# Editing an antibody against an N-acetyltransferase domain

The target is an N-acetyltransferase domain-containing protein from Acidobacteriaceae.

Target sequence: MMNNDPSQKLMGRFKIEREGQISYLAYEIDGHKSISLLHTKVAPALRSRGIATELAQMAFEYAKENHLKVEIICPFVYHFLNKHPEYKPLVRTSSAYNPAASTNSR

Starting antibody Fv, numbered sequentially along each of its heavy (HC) and light (LC) chains: VH: QVQLQESGPGLVKPSQTLSLSCTVSGGSISSSGVEWSWIRQYPGKGLEWIGYIFESELINYNPSLKSRITISQHTSENQFSLKLNSVTVADTAVYYCARRIYSDDFIAGFDIWGQGTMVTVSS VL: QSVLTQPPSASGSPGQSVTISCTGTSSDVEDFYGVSWYQHHPGKAPKLIISEDSDRQSGVPDRFSGSKSGNTASLTVSGLQAEDEAEYYCSSTTRNSTQVFGGGTKLTVL

Co-folded model of the target and the binder:
Amino acid sequence: MMNNDPSQKLMGRFKIEREGQISYLAYEIDGHKSISLLHTKVAPALRSRGIATELAQMAFEYAKENHLKVEIICPFVYHFLNKHPEYKPLVRTSSAYNPAASTNSR
Amino acid sequence: QVQLQESGPGLVKPSQTLSLSCTVSGGSISSSGVEWSWIRQYPGKGLEWIGYIFESELINYNPSLKSRITISQHTSENQFSLKLNSVTVADTAVYYCARRIYSDDFIAGFDIWGQGTMVTVSS
Amino acid sequence: QSVLTQPPSASGSPGQSVTISCTGTSSDVEDFYGVSWYQHHPGKAPKLIISEDSDRQSGVPDRFSGSKSGNTASLTVSGLQAEDEAEYYCSSTTRNSTQVFGGGTKLTVL
Repeated sequence: MMNNDPSQKLMGRFKIEREGQISYLAYEIDGHKSISLLHTKVAPALRSRGIATELAQMAFEYAKENHLKVEIICPFVYHFLNKHPEYKPLVRTSSAYNPAASTNSR
Repeated sequence: QVQLQESGPGLVKPSQTLSLSCTVSGGSISSSGVEWSWIRQYPGKGLEWIGYIFESELINYNPSLKSRITISQHTSENQFSLKLNSVTVADTAVYYCARRIYSDDFIAGFDIWGQGTMVTVSS
Repeated sequence: QSVLTQPPSASGSPGQSVTISCTGTSSDVEDFYGVSWYQHHPGKAPKLIISEDSDRQSGVPDRFSGSKSGNTASLTVSGLQAEDEAEYYCSSTTRNSTQVFGGGTKLTVL
């Protein structure tokens, strides 16, 4: 349920409905500056049709249109980003997916 | 065929840091679409997921342990590691490393496990 | 509170069928997906038997089957055999892409 207080976090899902089945990418918006992409669920009957890729693309296009920085939590979205580097400028690099880079051994 | 093997001390004193390594053989730690995970089992109890590192960079941790965990990838040694700070007797468990693969738009289960290593936290 | 609830024990005689349930948080099934089942014999590593709710892993006998309806996943072991005596764990992915395991079910073959 959306909350009318502008200081509260906004939660939702990007959705694709096909053949009566719903697939989604869950998100959380920090109201002011960022969207966190939390997890993806593709309807089992619709697997291997590129729906997870479509959902990730929808999310990045939404973030671009709304001037939001993206925080990636979902591994599939991270995997998508590596195949679609044009979206990398939208991603927060300080916290979401590079905490271990400095600990790779020499 | 990919194999995983845990290594590290079997006994750790309370308040110290538990450090474990998992060696990957028969495959590359840098494989695309792979979560490298740590999971533990308490004596006489169930399994608890600790966390993973995905594609060398994306990390996620069990919220109940997050403040004490560090998982790292050591690509040149084909290994990944677990550090758990400030251990207590409640951290006594068999520690497993495990692999899970993301494909197109579904999530596989943990299909490859190490043999497990018993870690006892005791004064 | 546990996110996935399993009965602590189950039993059956050889040749019978046993079903083990795994129930997620009732607030929203959309928060749990990709249910997997593991067989764990003492002293060995857990073995993946079912992934993605119902997909049997290679080498697993077809008398093991998985299903999911609403917030409840089920593992059914038909034609029960002595070697099926083990602990069984379900697992799923949470809303924040973390993993959870059920508490485990000790299956006894009578």

Every structure and binding effect described here is predicted by computation, not measured.

## Around target H39 and Y78

HC E57, in CDR-H2, hydrogen-bonds to target Y78. Would HC E57F be a step backward for this binder?

Result: Yes, predicted binding worsens, and the starting design remains the template for further edits. The ring rests against target Y78 and N98, and HC Q73 gains a backbone hydrogen bond to target T103. These apparently do not make up for the lost bond to Y78.

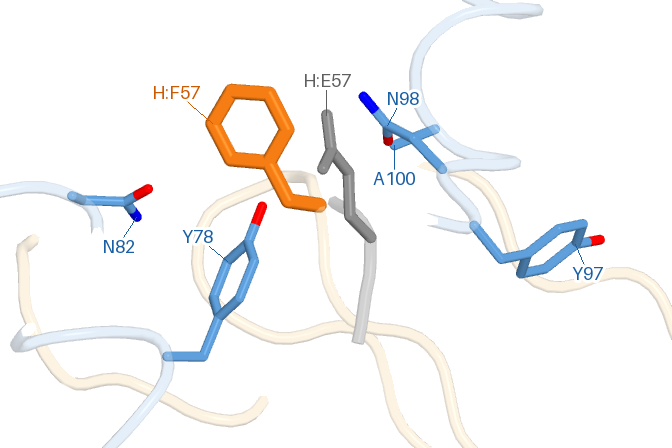
HC E57F near target Y78 and N98, with the old side chain gray, the new one orange and target residues blue. Each close-up shows one of several predicted models, with close polar atoms joined by dashes; some don't hold up in repeat predictions, and the text doesn't count them.

HC S32, in CDR-H1, grazes target H79, while LC S97, in CDR-L3, hydrogen-bonds to the backbone of target L38. In the model, would HC S32L with LC S97D hurt how this binder sticks?

Result: Yes, it is predicted to hurt badly, and the pair is dropped. No reliable binding pose emerges, so there are no new contacts to show which edit is responsible.

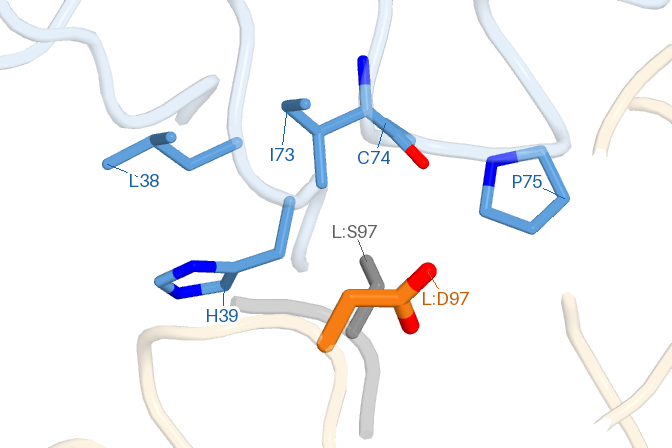
LC S97D near target L38 and H39, with the variant laid onto the template's pose.

LC R95 makes a backbone hydrogen bond to target H39, next to the bond from LC S97 to target L38. Is the LC R95K, LC S97F variant predicted to bind less well than the template?

Result: Yes, far weaker binding is predicted, and the template stays. The antibody cannot be placed with confidence. Phenylalanine may be too bulky for the serine's site, but the lysine cannot be ruled out.

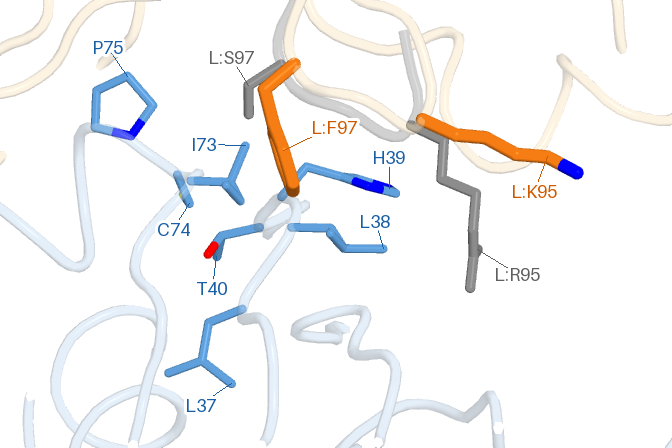
LC R95K and LC S97F near target L38, H39 and P75, laid onto the template's pose.

HC L58 lies against target P75 and Y78, and HC D104, in CDR-H3, only brushes target S48, A52 and F76. What is the net effect of HC L58F with HC D104T?

Result: A net gain in predicted binding, and this variant becomes the template. HC F58 spreads across target I72, I73, C74, P75, Y78, A96 and Y97. HC T104 makes no lasting contact, and HC E55 stops packing against Y78. The ring's wider cover of a largely hydrophobic patch is the likely reason, though removing the aspartate's charge may also help.

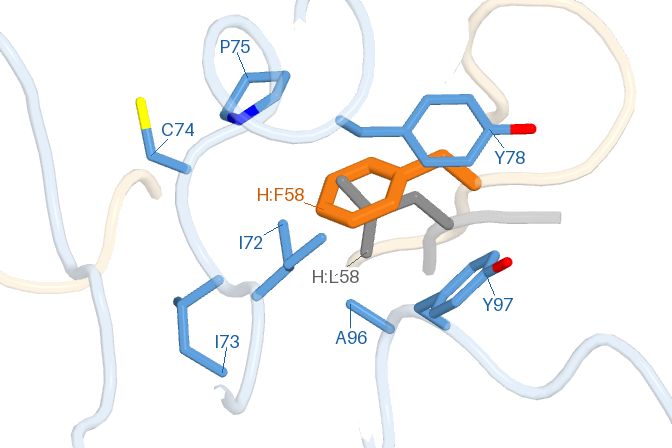
HC L58F beside target I72 to P75 and Y78.

## Target R47 and the CDR-H2 and CDR-L3 loops

HC D105 sits against target R47 and hydrogen-bonds to the target S48 backbone, while LC E52 forms a salt bridge with R47. LC Y33 lies on target H39 and K41. LC R95 now pairs with target E28 as well as bonding to H39. What do HC D105I, LC Y33M, LC E52V and LC R95K together do to computed affinity?

Result: They lower predicted affinity sharply, leave no credible pose and are discarded. Replacing both acids near the positive R47 with hydrophobic residues is a plausible cause, but the four edits cannot be separated.

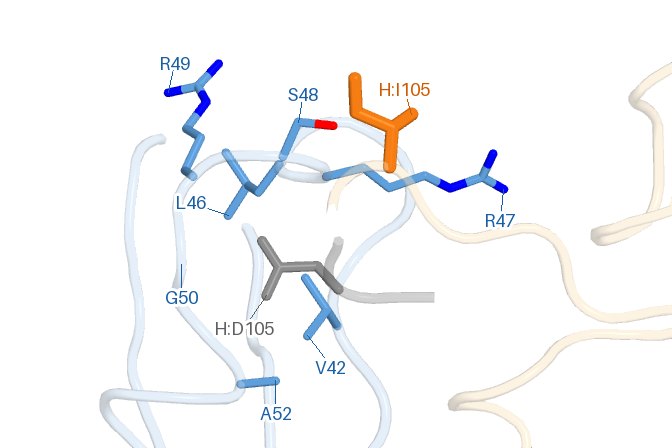
HC D105I near target V42, R47 and S48, laid onto the template's pose.

In this template, HC E57 only skims target Y78, A96 and S102, and HC N60 skims target I73. Would HC E57L with HC N60R be a step backward?

Result: No, the prediction is more like standing still, and neither edit is kept. HC L57 packs against target S102, and HC R60 grazes target I73 and A96. Both positions seem peripheral here, with no hydrogen bond to lose.

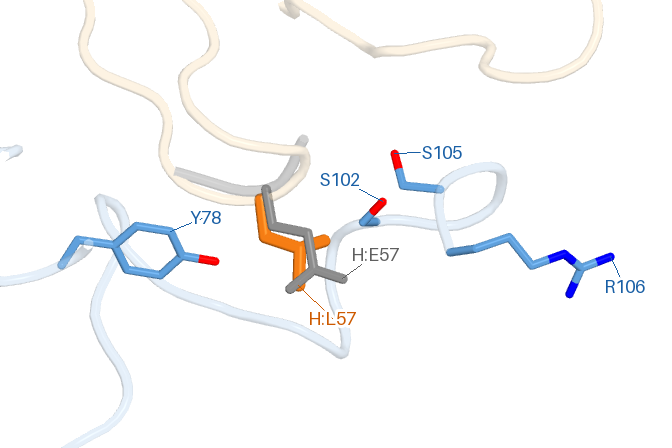
HC E57L near target Y78 and S102.

HC I59 shares a backbone hydrogen bond with target A96, and LC S97 still bonds to target L38. Would HC I59V with LC S97N hurt predicted binding?

Result: No, the model suggests no real effect, so the template stands. Both bonds disappear and the pose shifts. LC N97 meets target P75, while HC T104 gains packing on target T40 and a backbone bond to target V42. Meanwhile HC D105, LC E30 and LC Y33 lose their links to target S48, R13 and K41, respectively. Gains and losses appear to cancel.

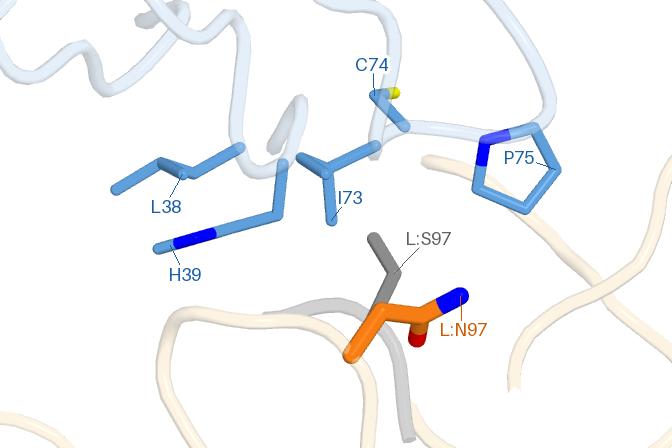
LC S97N near target L38 and P75.

HC S32 grazes target H79, and HC G33 has no stable contact. HC I59 and LC S97 hold their bonds to target A96 and L38. Would the HC S32E, HC G33L, HC I59T, LC S97E variant be expected to bind less well?

Result: No; better binding is predicted, and all four edits enter the template. HC E32 forms a salt bridge with target K83 and joins HC L33 against H79. LC E97 lies on target I73 and P75, while HC T59 makes only glancing contacts.

The pose shifts, bringing HC T104 onto target T40 and V42 and HC E55 back onto target Y78. The bonds to A96, L38 and S48 go, as do the R13 salt bridge and HC F58's contact with target Y97. The previous variant made a similar trade without benefit, which hints that the new CDR-H1 contacts matter.

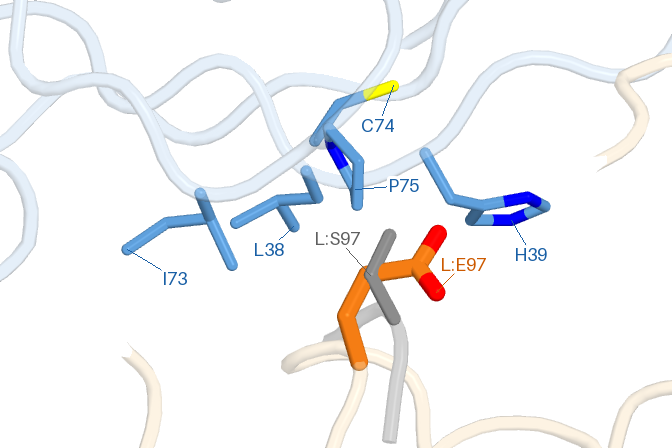
LC S97E near target L38, I73 and P75.

## The light-chain loops and neighboring heavy-chain sites

LC Y33, in CDR-L1, rests on target H39. What is the net effect of LC Y33F?

Result: No net effect is predicted, and tyrosine stays. Phenylalanine rests on H39 too, suggesting that the hydroxyl adds little.

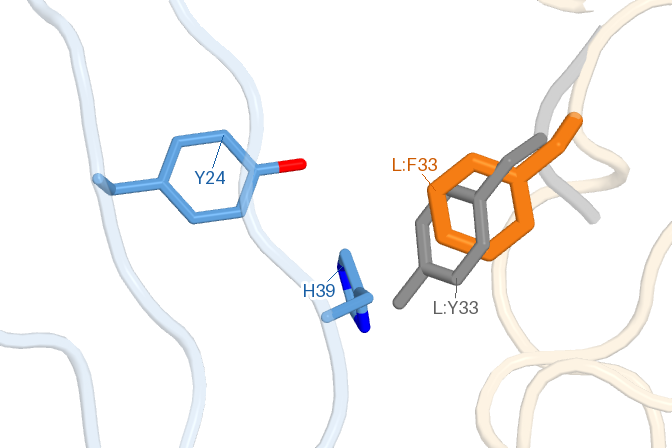
LC Y33F beside target Y24 and H39.

HC S56 has no consistent target contact, and LC N96 lightly touches target L38 and I73. What do HC S56G and LC N96G do to predicted affinity?

Result: They lower it in the model and are left out. LC G96 grazes only I73, and HC G56 still makes no lasting contact. HC E57 regains its bond to target Y78, but HC T104 loses its hold on target T40 and V42. The glycines may loosen their loops, though the contacts do not explain that distant loss.

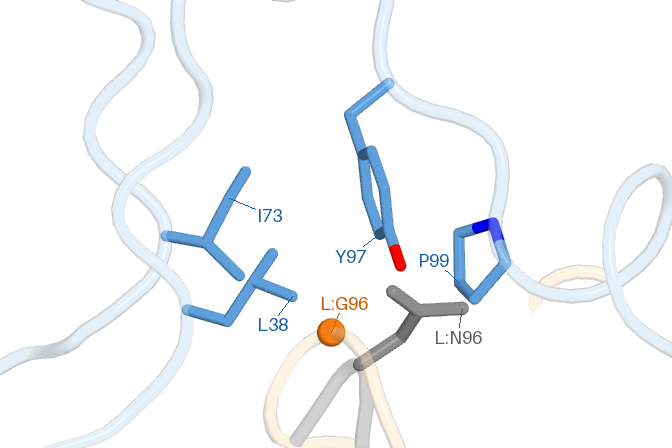
LC N96G near target L38 and I73.

LC R95 now lies against target M11. Would LC R95I be a step backward?

Result: No, predicted binding stays about level, and arginine is retained. The pose shifts and isoleucine settles on target L38. One hydrophobic contact seems to replace another, so the positive charge appears dispensable in this template.

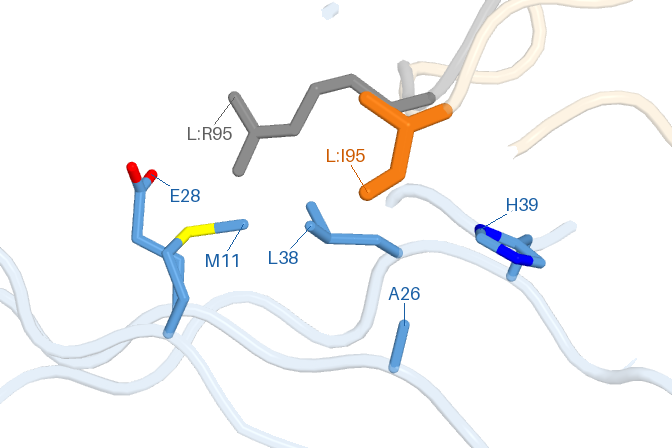
LC R95I near target M11, L38 and H39.

HC L33 presses against target H79. Would HC L33V be expected to hurt how the binder sticks?

Result: Yes, it is predicted to hurt, so leucine stays. Valine scarcely reaches H79, and the pose shifts. This lone edit suggests that leucine's length matters, since hydrophobicity alone does not preserve the contact.

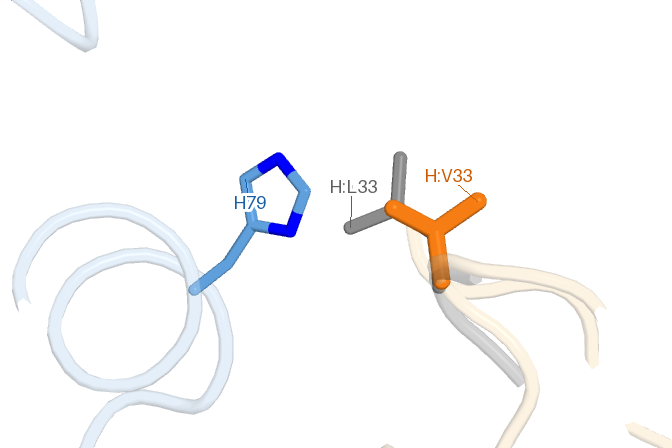
HC L33V beside target H79.

HC E57 now brushes target Y78, N98, A101 and S102. Is the variant with HC E57L alone predicted to bind less well than the template?

Result: No, comparable binding is expected, and the edit is not adopted. Leucine makes similarly faint contacts with target Y78, A96, N98 and A101, so probably neither side chain contributes much.

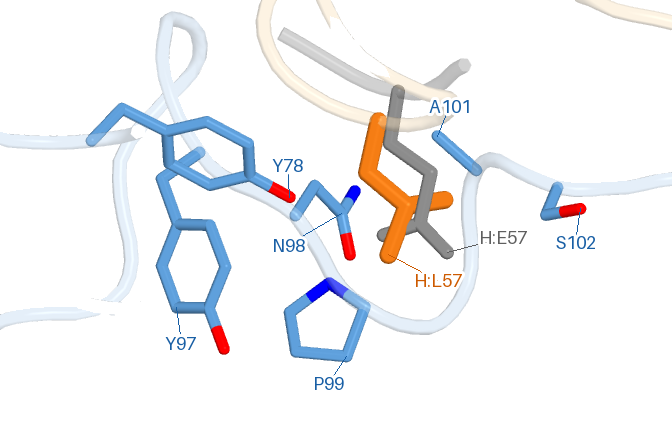
HC E57L near target Y78, N98 and A101.

LC N96 has only its light contacts with target L38 and I73. What is the net effect of LC N96Y?

Result: A net gain in predicted binding, making this variant the template. Tyrosine packs against target E28 and L38 and hydrogen-bonds to E28. It likely suits this mixed surface by offering a ring for the leucine and a hydroxyl for the carboxylate.

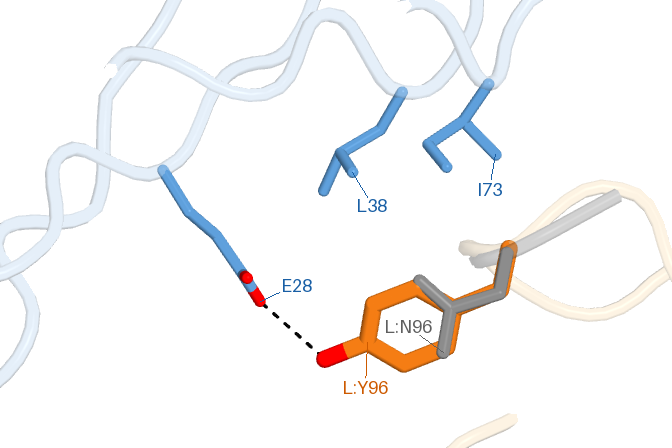
LC N96Y beside target E28 and L38.

## CDR-L1, CDR-H1 and CDR-H3

In the updated template, LC Y33 just grazes target Y24 and K41. What does LC Y33F do to computed affinity here?

Result: Nothing meaningful; predicted affinity holds steady and the template is unchanged. The ring packs against target H39, but that contact apparently adds little.

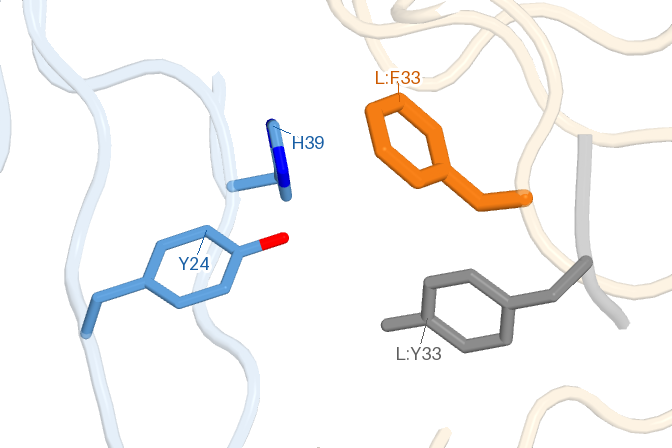
LC Y33F near target Y24 and H39, with the old binder laid onto the new pose.

HC S31 has no regular contact with the target, and LC Y33 still grazes target Y24 and K41. Would HC S31T with LC Y33F be a step backward?

Result: No, the model shows neither advance nor retreat, and the pair is set aside. LC F33 again meets target H39. HC T31 stays clear of the target, so its extra methyl group probably has nothing to act on.

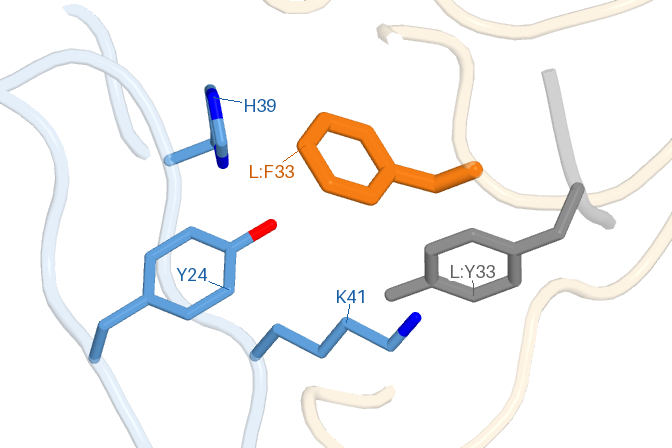
LC Y33F near target Y24, H39 and K41, with the old binder laid onto the new pose.

HC Y102 covers target P75 and F76. HC T104 packs against target T40, V42, A52 and F76, with a backbone bond to V42. Would HC Y102D with HC T104D hurt modelled binding?

Result: Yes, it is predicted to hurt, and the template is kept. HC D102 retains only P75, and HC D104 only A52 and F76. In the shifted pose, HC D105 trades packing on target V42 and R47 for hydrogen bonds to target S48, and HC F54 gains target H79. Carboxylates probably suit this mostly nonpolar surface poorly, though each edit's share is unknown.

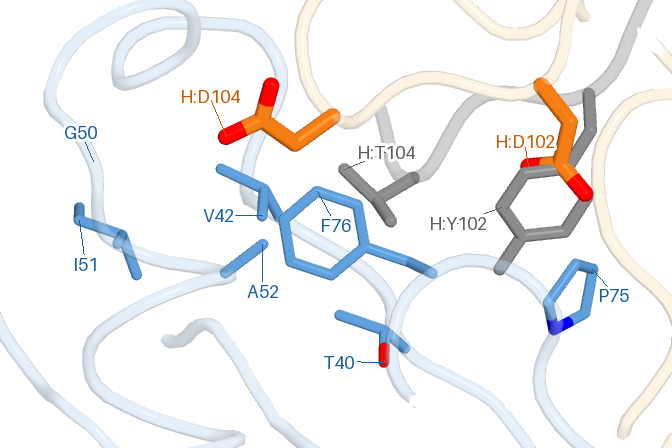
HC Y102D and HC T104D near target V42, A52, P75 and F76.

## The interface as a whole

The best design carries HC S32E, G33L, L58F, I59T and D104T, with LC N96Y and S97E. It has a confidently modelled interface and is predicted to bind far better than the starting design.

Final sequence: VH: QVQLQESGPGLVKPSQTLSLSCTVSGGSISSELVEWSWIRQYPGKGLEWIGYIFESEFTNYNPSLKSRITISQHTSENQFSLKLNSVTVADTAVYYCARRIYSTDFIAGFDIWGQGTMVTVSS VL: QSVLTQPPSASGSPGQSVTISCTGTSSDVEDFYGVSWYQHHPGKAPKLIISEDSDRQSGVPDRFSGSKSGNTASLTVSGLQAEDEAEYYCSSTTRYETQVFGGGTKLTVL

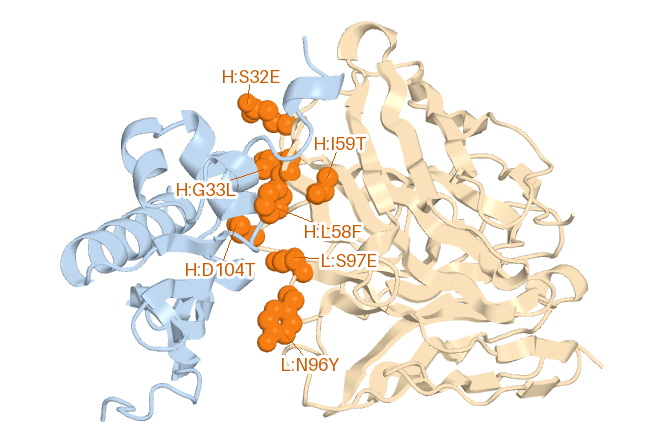
The final complex, with the target pale blue, the binder pale orange and side chains that differ from the start as orange spheres.

The predictions favor aromatic cover of the target surface from I72 to Y78, supplied by HC F54, F58 and Y102, with LC E97 also on P75. At target H79 they favor the reach of HC L33, alongside a hydrogen bond from HC E55 and an acid at HC 32 to pair with target K83. A small, uncharged HC T104 suits target T40, V42, A52 and F76. Tyrosine at LC 96 suits target E28 and L38.

They disfavor shortening HC L33, placing aspartates at both HC 102 and 104, and putting glycines at both HC 56 and LC 96. Phenylalanine at HC 57 also fares worse in the starting design. Removing the acids near target R47, or using aspartate or phenylalanine at LC 97, looks risky, though each is tested only alongside other edits.